Target, a bacterial N-acetyltransferase domain-containing protein: MNDLSFIGFDQVDVDGLLSIVNEDALRTHLIDHPYYDRESLKAWMDEKVKVDSMPGCRVRAVFVDEELAGWCGIQPDDQGFELAIVISQRFWGIGIAIYKTLIGWAKELGHKEVLFHLLDSRPEYQALNKMASKVYKTEQLGRRFTTYCIPLER

Starting design, an 88-residue minibinder: SMEEVYEELAELLEEVLKEGKIPDQEAYFIIELLLDKAEEAIENGELSKEDALELIEDLEIFLKAEMPDVYENFKDRIEELKEKAENA

This is the structural model for those sequences.
Amino acid sequence: MNDLSFIGFDQVDVDGLLSIVNEDALRTHLIDHPYYDRESLKAWMDEKVKVDSMPGCRVRAVFVDEELAGWCGIQPDDQGFELAIVISQRFWGIGIAIYKTLIGWAKELGHKEVLFHLLDSRPEYQALNKMASKVYKTEQLGRRFTTYCIPLER
Amino acid sequence: SMEEVYEELAELLEEVLKEGKIPDQEAYFIIELLLDKAEEAIENGELSKEDALELIEDLEIFLKAEMPDVYENFKDRIEELKEKAENA
Repeated sequence: MNDLSFIGFDQVDVDGLLSIVNEDALRTHLIDHPYYDRESLKAWMDEKVKVDSMPGCRVRAVFVDEELAGWCGIQPDDQGFELAIVISQRFWGIGIAIYKTLIGWAKELGHKEVLFHLLDSRPEYQALNKMASKVYKTEQLGRRFTTYCIPLER
Repeated sequence: SMEEVYEELAELLEEVLKEGKIPDQEAYFIIELLLDKAEEAIENGELSKEDALELIEDLEIFLKAEMPDVYENFKDRIEELKEKAENA
């Protein structure tokens, strides 16, 4: 198993993260928006630093063996607190390890449940349905999502 | 359960064939979840050595044949699971 580390966005190279967030493979299922440039990504990163300091939130860049692989976190949305996992295609295969870390963080932060949003264009996966206490449709920024509510009790 | 694992594999195959797409991050997450469930079953003694190896080898054969790029991302994980199952 590769070593994962989780680093604050204030310590992350903008150019490295820029190439990851602009990958076509990641944008297929993200909200349709222009590519980030350095300035817009820097502003986004500064906002994530602020989110990281908010109660109930934690947002970090993910490194695999000291190489930047993406980012993840627990962040607020209109329905509660959501999990976010965004990993460069080259590192796909580490998502469950990151998910387990996020579940641990959510428990440390006192959450009773967290939300996981997948674009409605994806099939509903039976494994995710079995993990969720509720599954429902939501809309954010003009896109529809299937939202899985993940209980953290016990 | 073994039935749930096979159902998830069938859904992934249908997705690939129907849309002609290389699986995305969510599909990888589901494969990871299947492997994680298999590991738990091995550790908890819920699967015999023979059943565990059969499941892992079936998944490996499928990924090598139908999704070779996906297999490359999981090959080390698959080998770890085989070793764990053999030593269970």

The site centres on a hydrophobic patch formed by the target's I96, Y99, Y125 and L128, bordered by the W92–G93 loop and the basic R122 and K100. The binder lays its second helix across this surface. Nothing here is measured: all structures and binding effects are model predictions.

## Design 1

D24->W/I30->L lowers predicted affinity. Originally, the binder's loop residue D24 pairs with target R122 and touches H29, while I30, in helix 2, rests on target Y125 and L128. The variant has no reliable pose. Losing the salt bridge may matter, but either edit could be responsible.

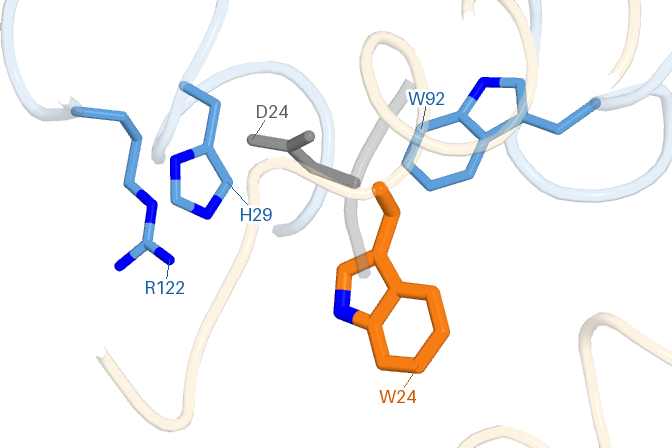
D24->W near target H29, W92 and R122, with the old side chain gray, the new orange and target residues blue. Here and below, any dashes link polar atoms that lie close in one sampled model; the text goes by what most predictions agree on, which may be fewer bonds.

## Design 2

With E15->H/D24->H, predicted binding is reduced. Binder E15, in helix 1, has no stable target contact, whereas histidine at 24 gives up the negative charge facing target R122. That is a plausible cause, though the model cannot place this variant with confidence.

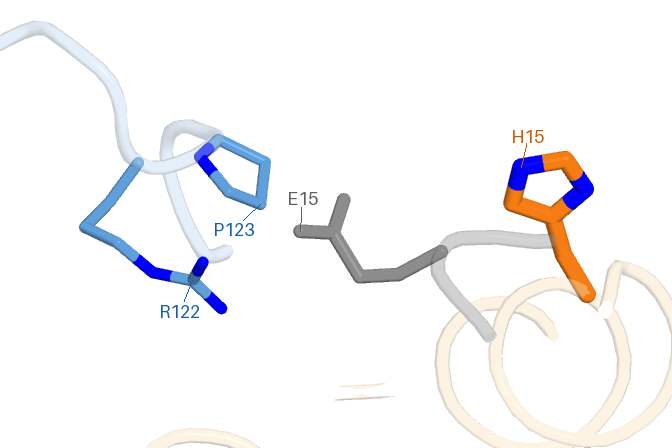
E15->H overlaid near target R122 and P123.

## Design 3

L33->R is predicted to be damaging. The binder's leucine, in helix 2, lies against target I96. The arginine's position is uncertain, but a charged group probably suits this hydrophobic neighbour poorly.

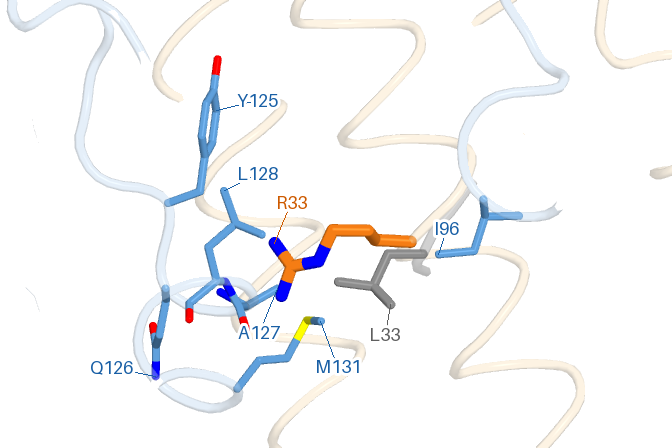
L33->R overlaid near target I96, L128 and M131.

## Design 4

F29->H is inferior by the score. Binder F29 nestles among target G95, I96, Y99 and L128. Histidine is also aromatic, but smaller and more polar, so it likely fills this patch less well. No dependable pose emerges.

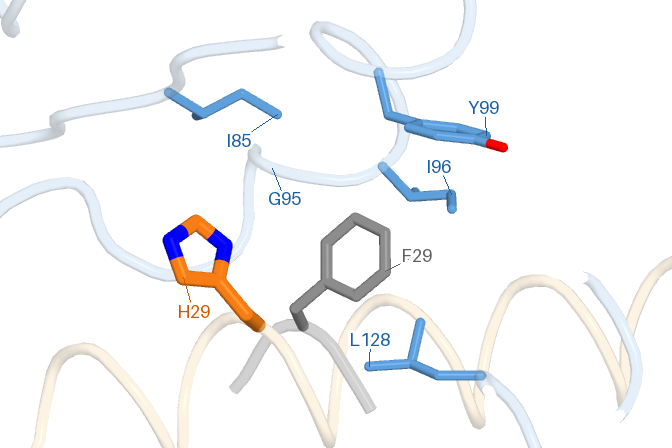
F29->H overlaid near target G95, I96, Y99 and L128.

## Design 5

Predicted affinity is lower for E4->D/E8->R. Neither helix 1 glutamate holds a lasting target contact, and the variant's placement is unresolved, so contacts offer no explanation.

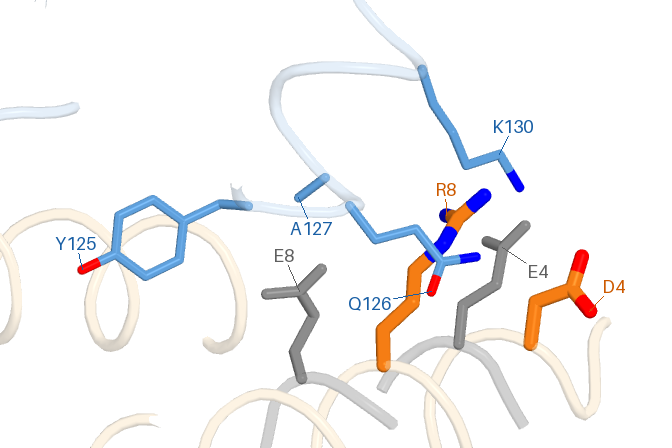
E4->D/E8->R overlaid near target Y125, Q126, A127 and K130.

## Design 6

E8->R/E15->Q reduces predicted binding. Again there is no stable contact to lose and no trustworthy new pose. Both E8->R variants make the binder less negative, which might be unfavourable near the target's basic residues, but that edit is never tested alone.

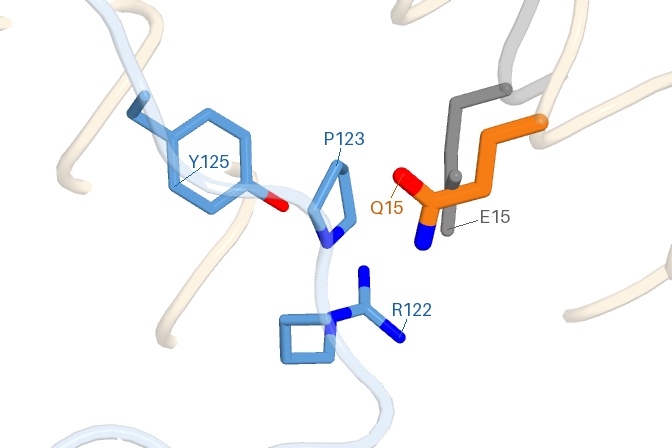
E15->Q near target R122, P123 and Y125.

## Design 7

The score ranks F74->R as inferior. Binder F74, in helix 4, covers target G93. Glycine leaves bare backbone that a flat ring may suit better than a flexible cation, although the variant's pose is too uncertain to tell.

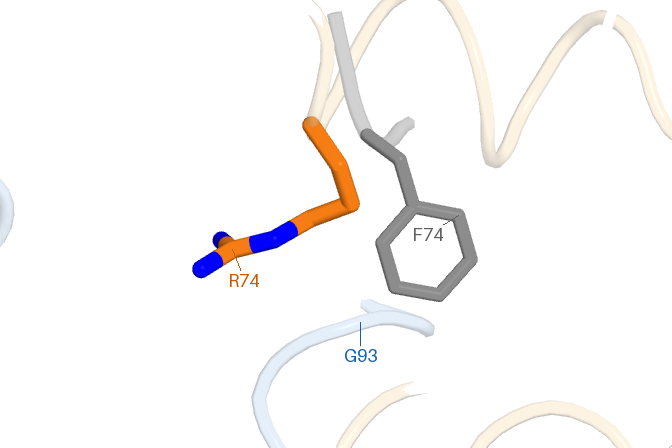
F74->R near target G93.

## Design 8

For N73->L, predicted affinity is lower. The binder's asparagine, also in helix 4, hydrogen-bonds to the backbone of target W92. Leucine cannot make that bond, a possible reason for the drop, and the variant is not reliably docked.

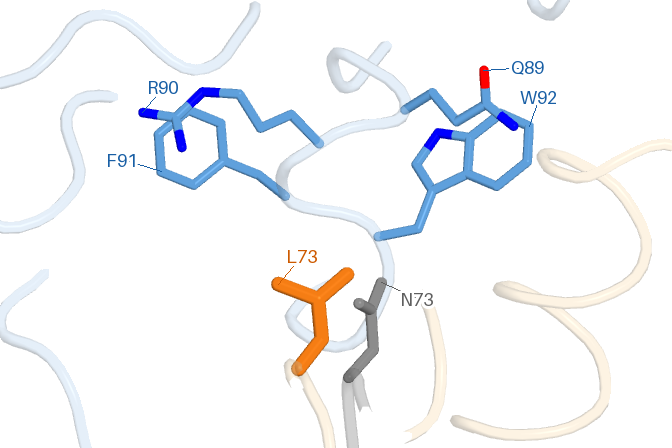
N73->L overlaid near target Q89, R90, F91 and W92.

## Design 9

Q25->Y is predicted to be tolerated, scoring about the same. Binder Q25, in helix 2, hydrogen-bonds to target W92 and the I85 backbone. Tyrosine instead leans on target H29, L30 and W92, so ring packing may offset the lost bonds. The starting design remains the current lead.

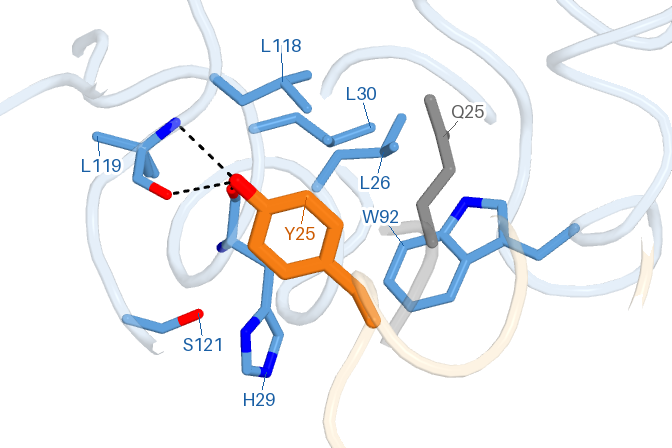
Q25->Y near target H29, L30 and W92.

## Design 10

G20->A/K37->Q improves predicted binding and becomes the current lead. Neither loop position 20 nor helix 2 position 37 steadily touches the target, before or after. Binder Q25 gains contact with target I87, while N73 loses its bond to target W92, so that bond appears dispensable. Alanine might stiffen the loop, or removing lysine might ease repulsion, but the effects cannot be separated.

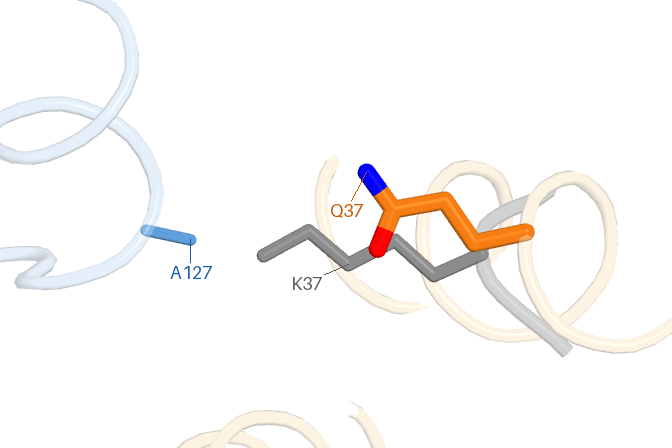
K37->Q near target A127.

## Design 11

D24->Y makes predicted affinity much lower than the current lead's. Tyrosine cannot keep the salt bridge to target R122, and no convincing pose is found. As a lone edit, this is the clearest evidence that the aspartate's charge, compactness or both matter.

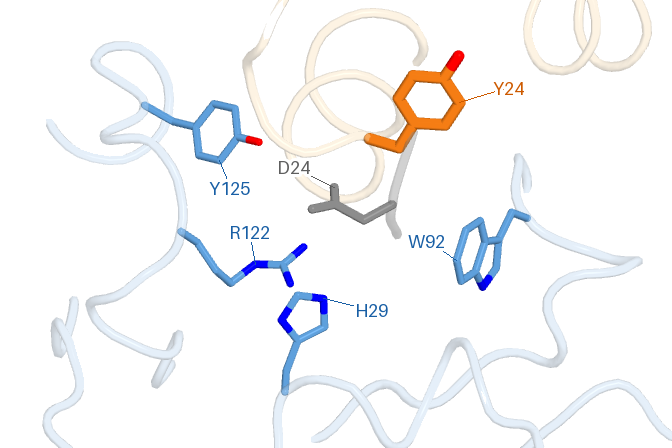
D24->Y overlaid near target H29, W92, R122 and Y125.

## Design 12

Predicted binding is essentially unchanged by D69->E, which is not kept. Neither acid at this helix 4 position engages the target, consistent with the extra length making little difference.

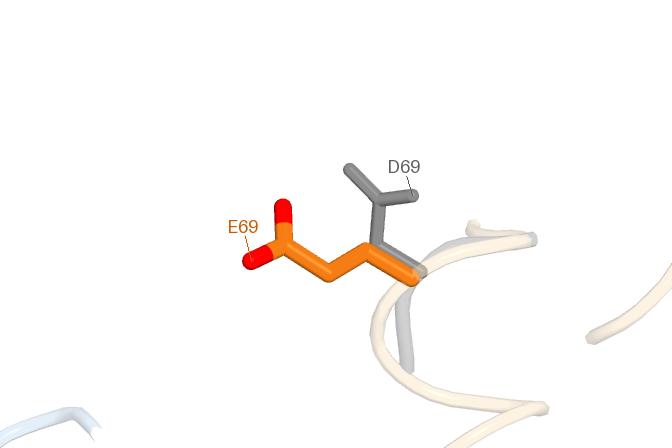
D69->E, with no target residue close enough to draw.

## Design 13

D24->E/I30->V is far inferior by the score. In the current lead, D24 pairs with target R122 and I30 touches target Y125; the variant has no settled pose. Glutamate keeps the charge but reaches farther, while valine offers less hydrophobic surface. Either could explain the loss, so conservative edits are not automatically safe.

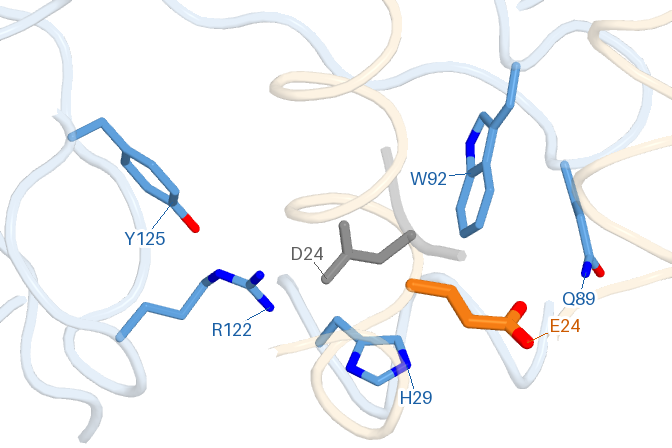
D24->E near target H29, W92 and R122.

## Design 14

With E14->K, predicted affinity is much higher, and this becomes the current lead. Neither side chain at this helix 1 position has a stable target contact, but the binder shifts. Its E11 and E15 release target K130, Y125 and Q126. Meanwhile, binder Q25 reaches target V86, Y28 meets target G93, and E26 hydrogen-bonds to the target's L119 backbone. The benefit seems to come from reseating helix 2, though contacts do not reveal why lysine causes this.

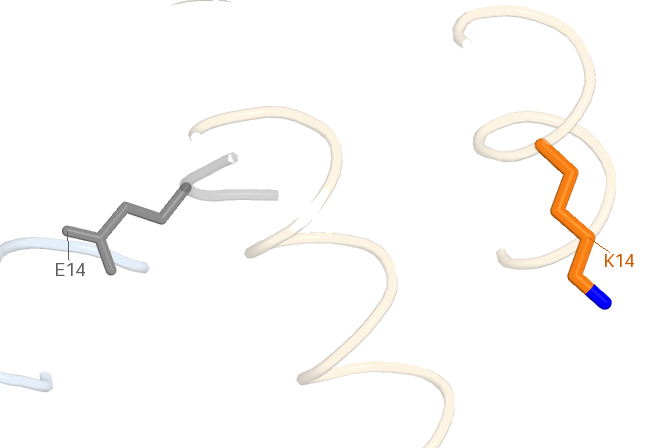
E14->K with the binders superimposed and no target residue close enough to draw.

## Design 15

E32->S is predicted to be damaging. Binder E32, in helix 2, touches target G93, whereas serine touches I96. An acid may better complement the backbone NH groups where the target's helix begins at G95.

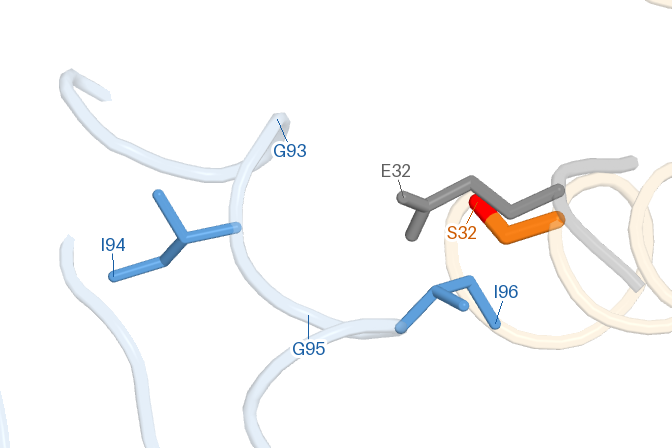
E32->S near target G93, I94, G95 and I96.

## Design 16

Predicted binding is greatly reduced by D24->P/E54->V. Both edits remove salt bridges: binder D24 with target R122, and E54, in helix 3, with target K130. Proline touches target H29 and W92 but loses the hydrogen bond to H29, and valine makes no lasting contact. The binder moves, breaking E26's bond to target L119. Either lost charge could contribute.

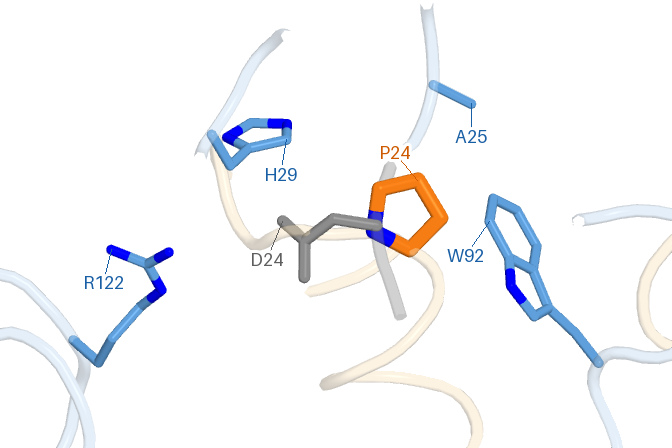
D24->P near target H29, W92 and R122.

## Design 17

E66->D sharply lowers predicted affinity. Binder E66, in helix 3, forms a salt bridge with target R122 that aspartate, probably too short, does not. The pose shifts: the helix 2 contacts gained with E14->K disappear, and binder E15 returns to target Y125 and Q126. This bridge may therefore hold the favoured orientation.

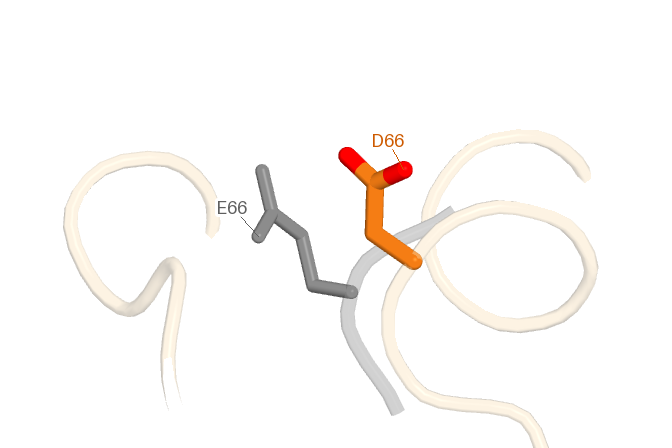
E66->D with the binders superimposed and no target residue close enough to draw.

## Design 18

I22->P/E32->D is predicted to be advantageous and becomes the current lead. Binder loop position 22 only grazes target W92, before and after, and D32 brushes target G93 and I96 where E32 rested on G93. Binder K21 now meets target W92 and hydrogen-bonds to the Q89 backbone, while I30 regains target L128. Proline may organise the loop, and aspartate keeps the charge that serine lacked, but neither edit can be credited alone.

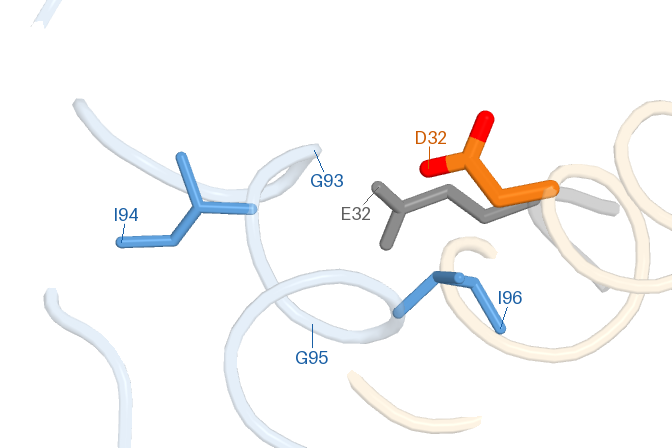
E32->D near target G93, I94, G95 and I96.

## What the predictions favour

The best design combines E14->K, G20->A, I22->P, E32->D and K37->Q, and is far superior to the start by the score, with a confidently modelled interface.

Final sequence: SMEEVYEELAELLKEVLKEAKPPDQEAYFIIDLLLDQAEEAIENGELSKEDALELIEDLEIFLKAEMPDVYENFKDRIEELKEKAENA

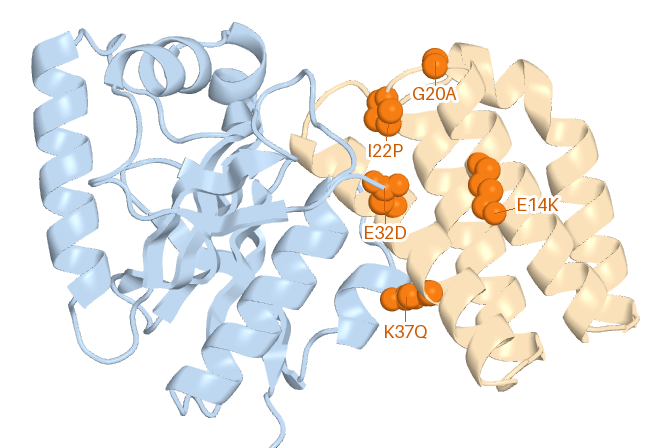
The final complex, with the target pale blue, the binder pale orange and changed side chains as orange spheres.

The predictions favour a hydrophobic centre on the binder's second helix: F29 against target I96, Y99 and F116, I30 against Y125 and L128, and L33 against I96, L128 and M131. Binder Y28 covers target W92 and G93, while Q25 and E26 hydrogen-bond to target strand backbones. Position 25 also tolerated tyrosine in the starting design.

Around this centre, the target's basic residues call for acids. Binder D24, E26 and E66 meet target R122, D36 meets K100, and D51 and E54 meet K130. Length appears to matter too, with glutamate preferred at 66 and no tested variant improving on aspartate at 24. An acid also seems preferable at 32.

The predictions argue against polar or charged replacements at 29 and 33, arginine at 74, leucine at 73, and removing or shortening the acids that face target R122. Positions with little direct contact deserve attention, since edits there accompany every predicted gain, apparently by changing how the binder sits.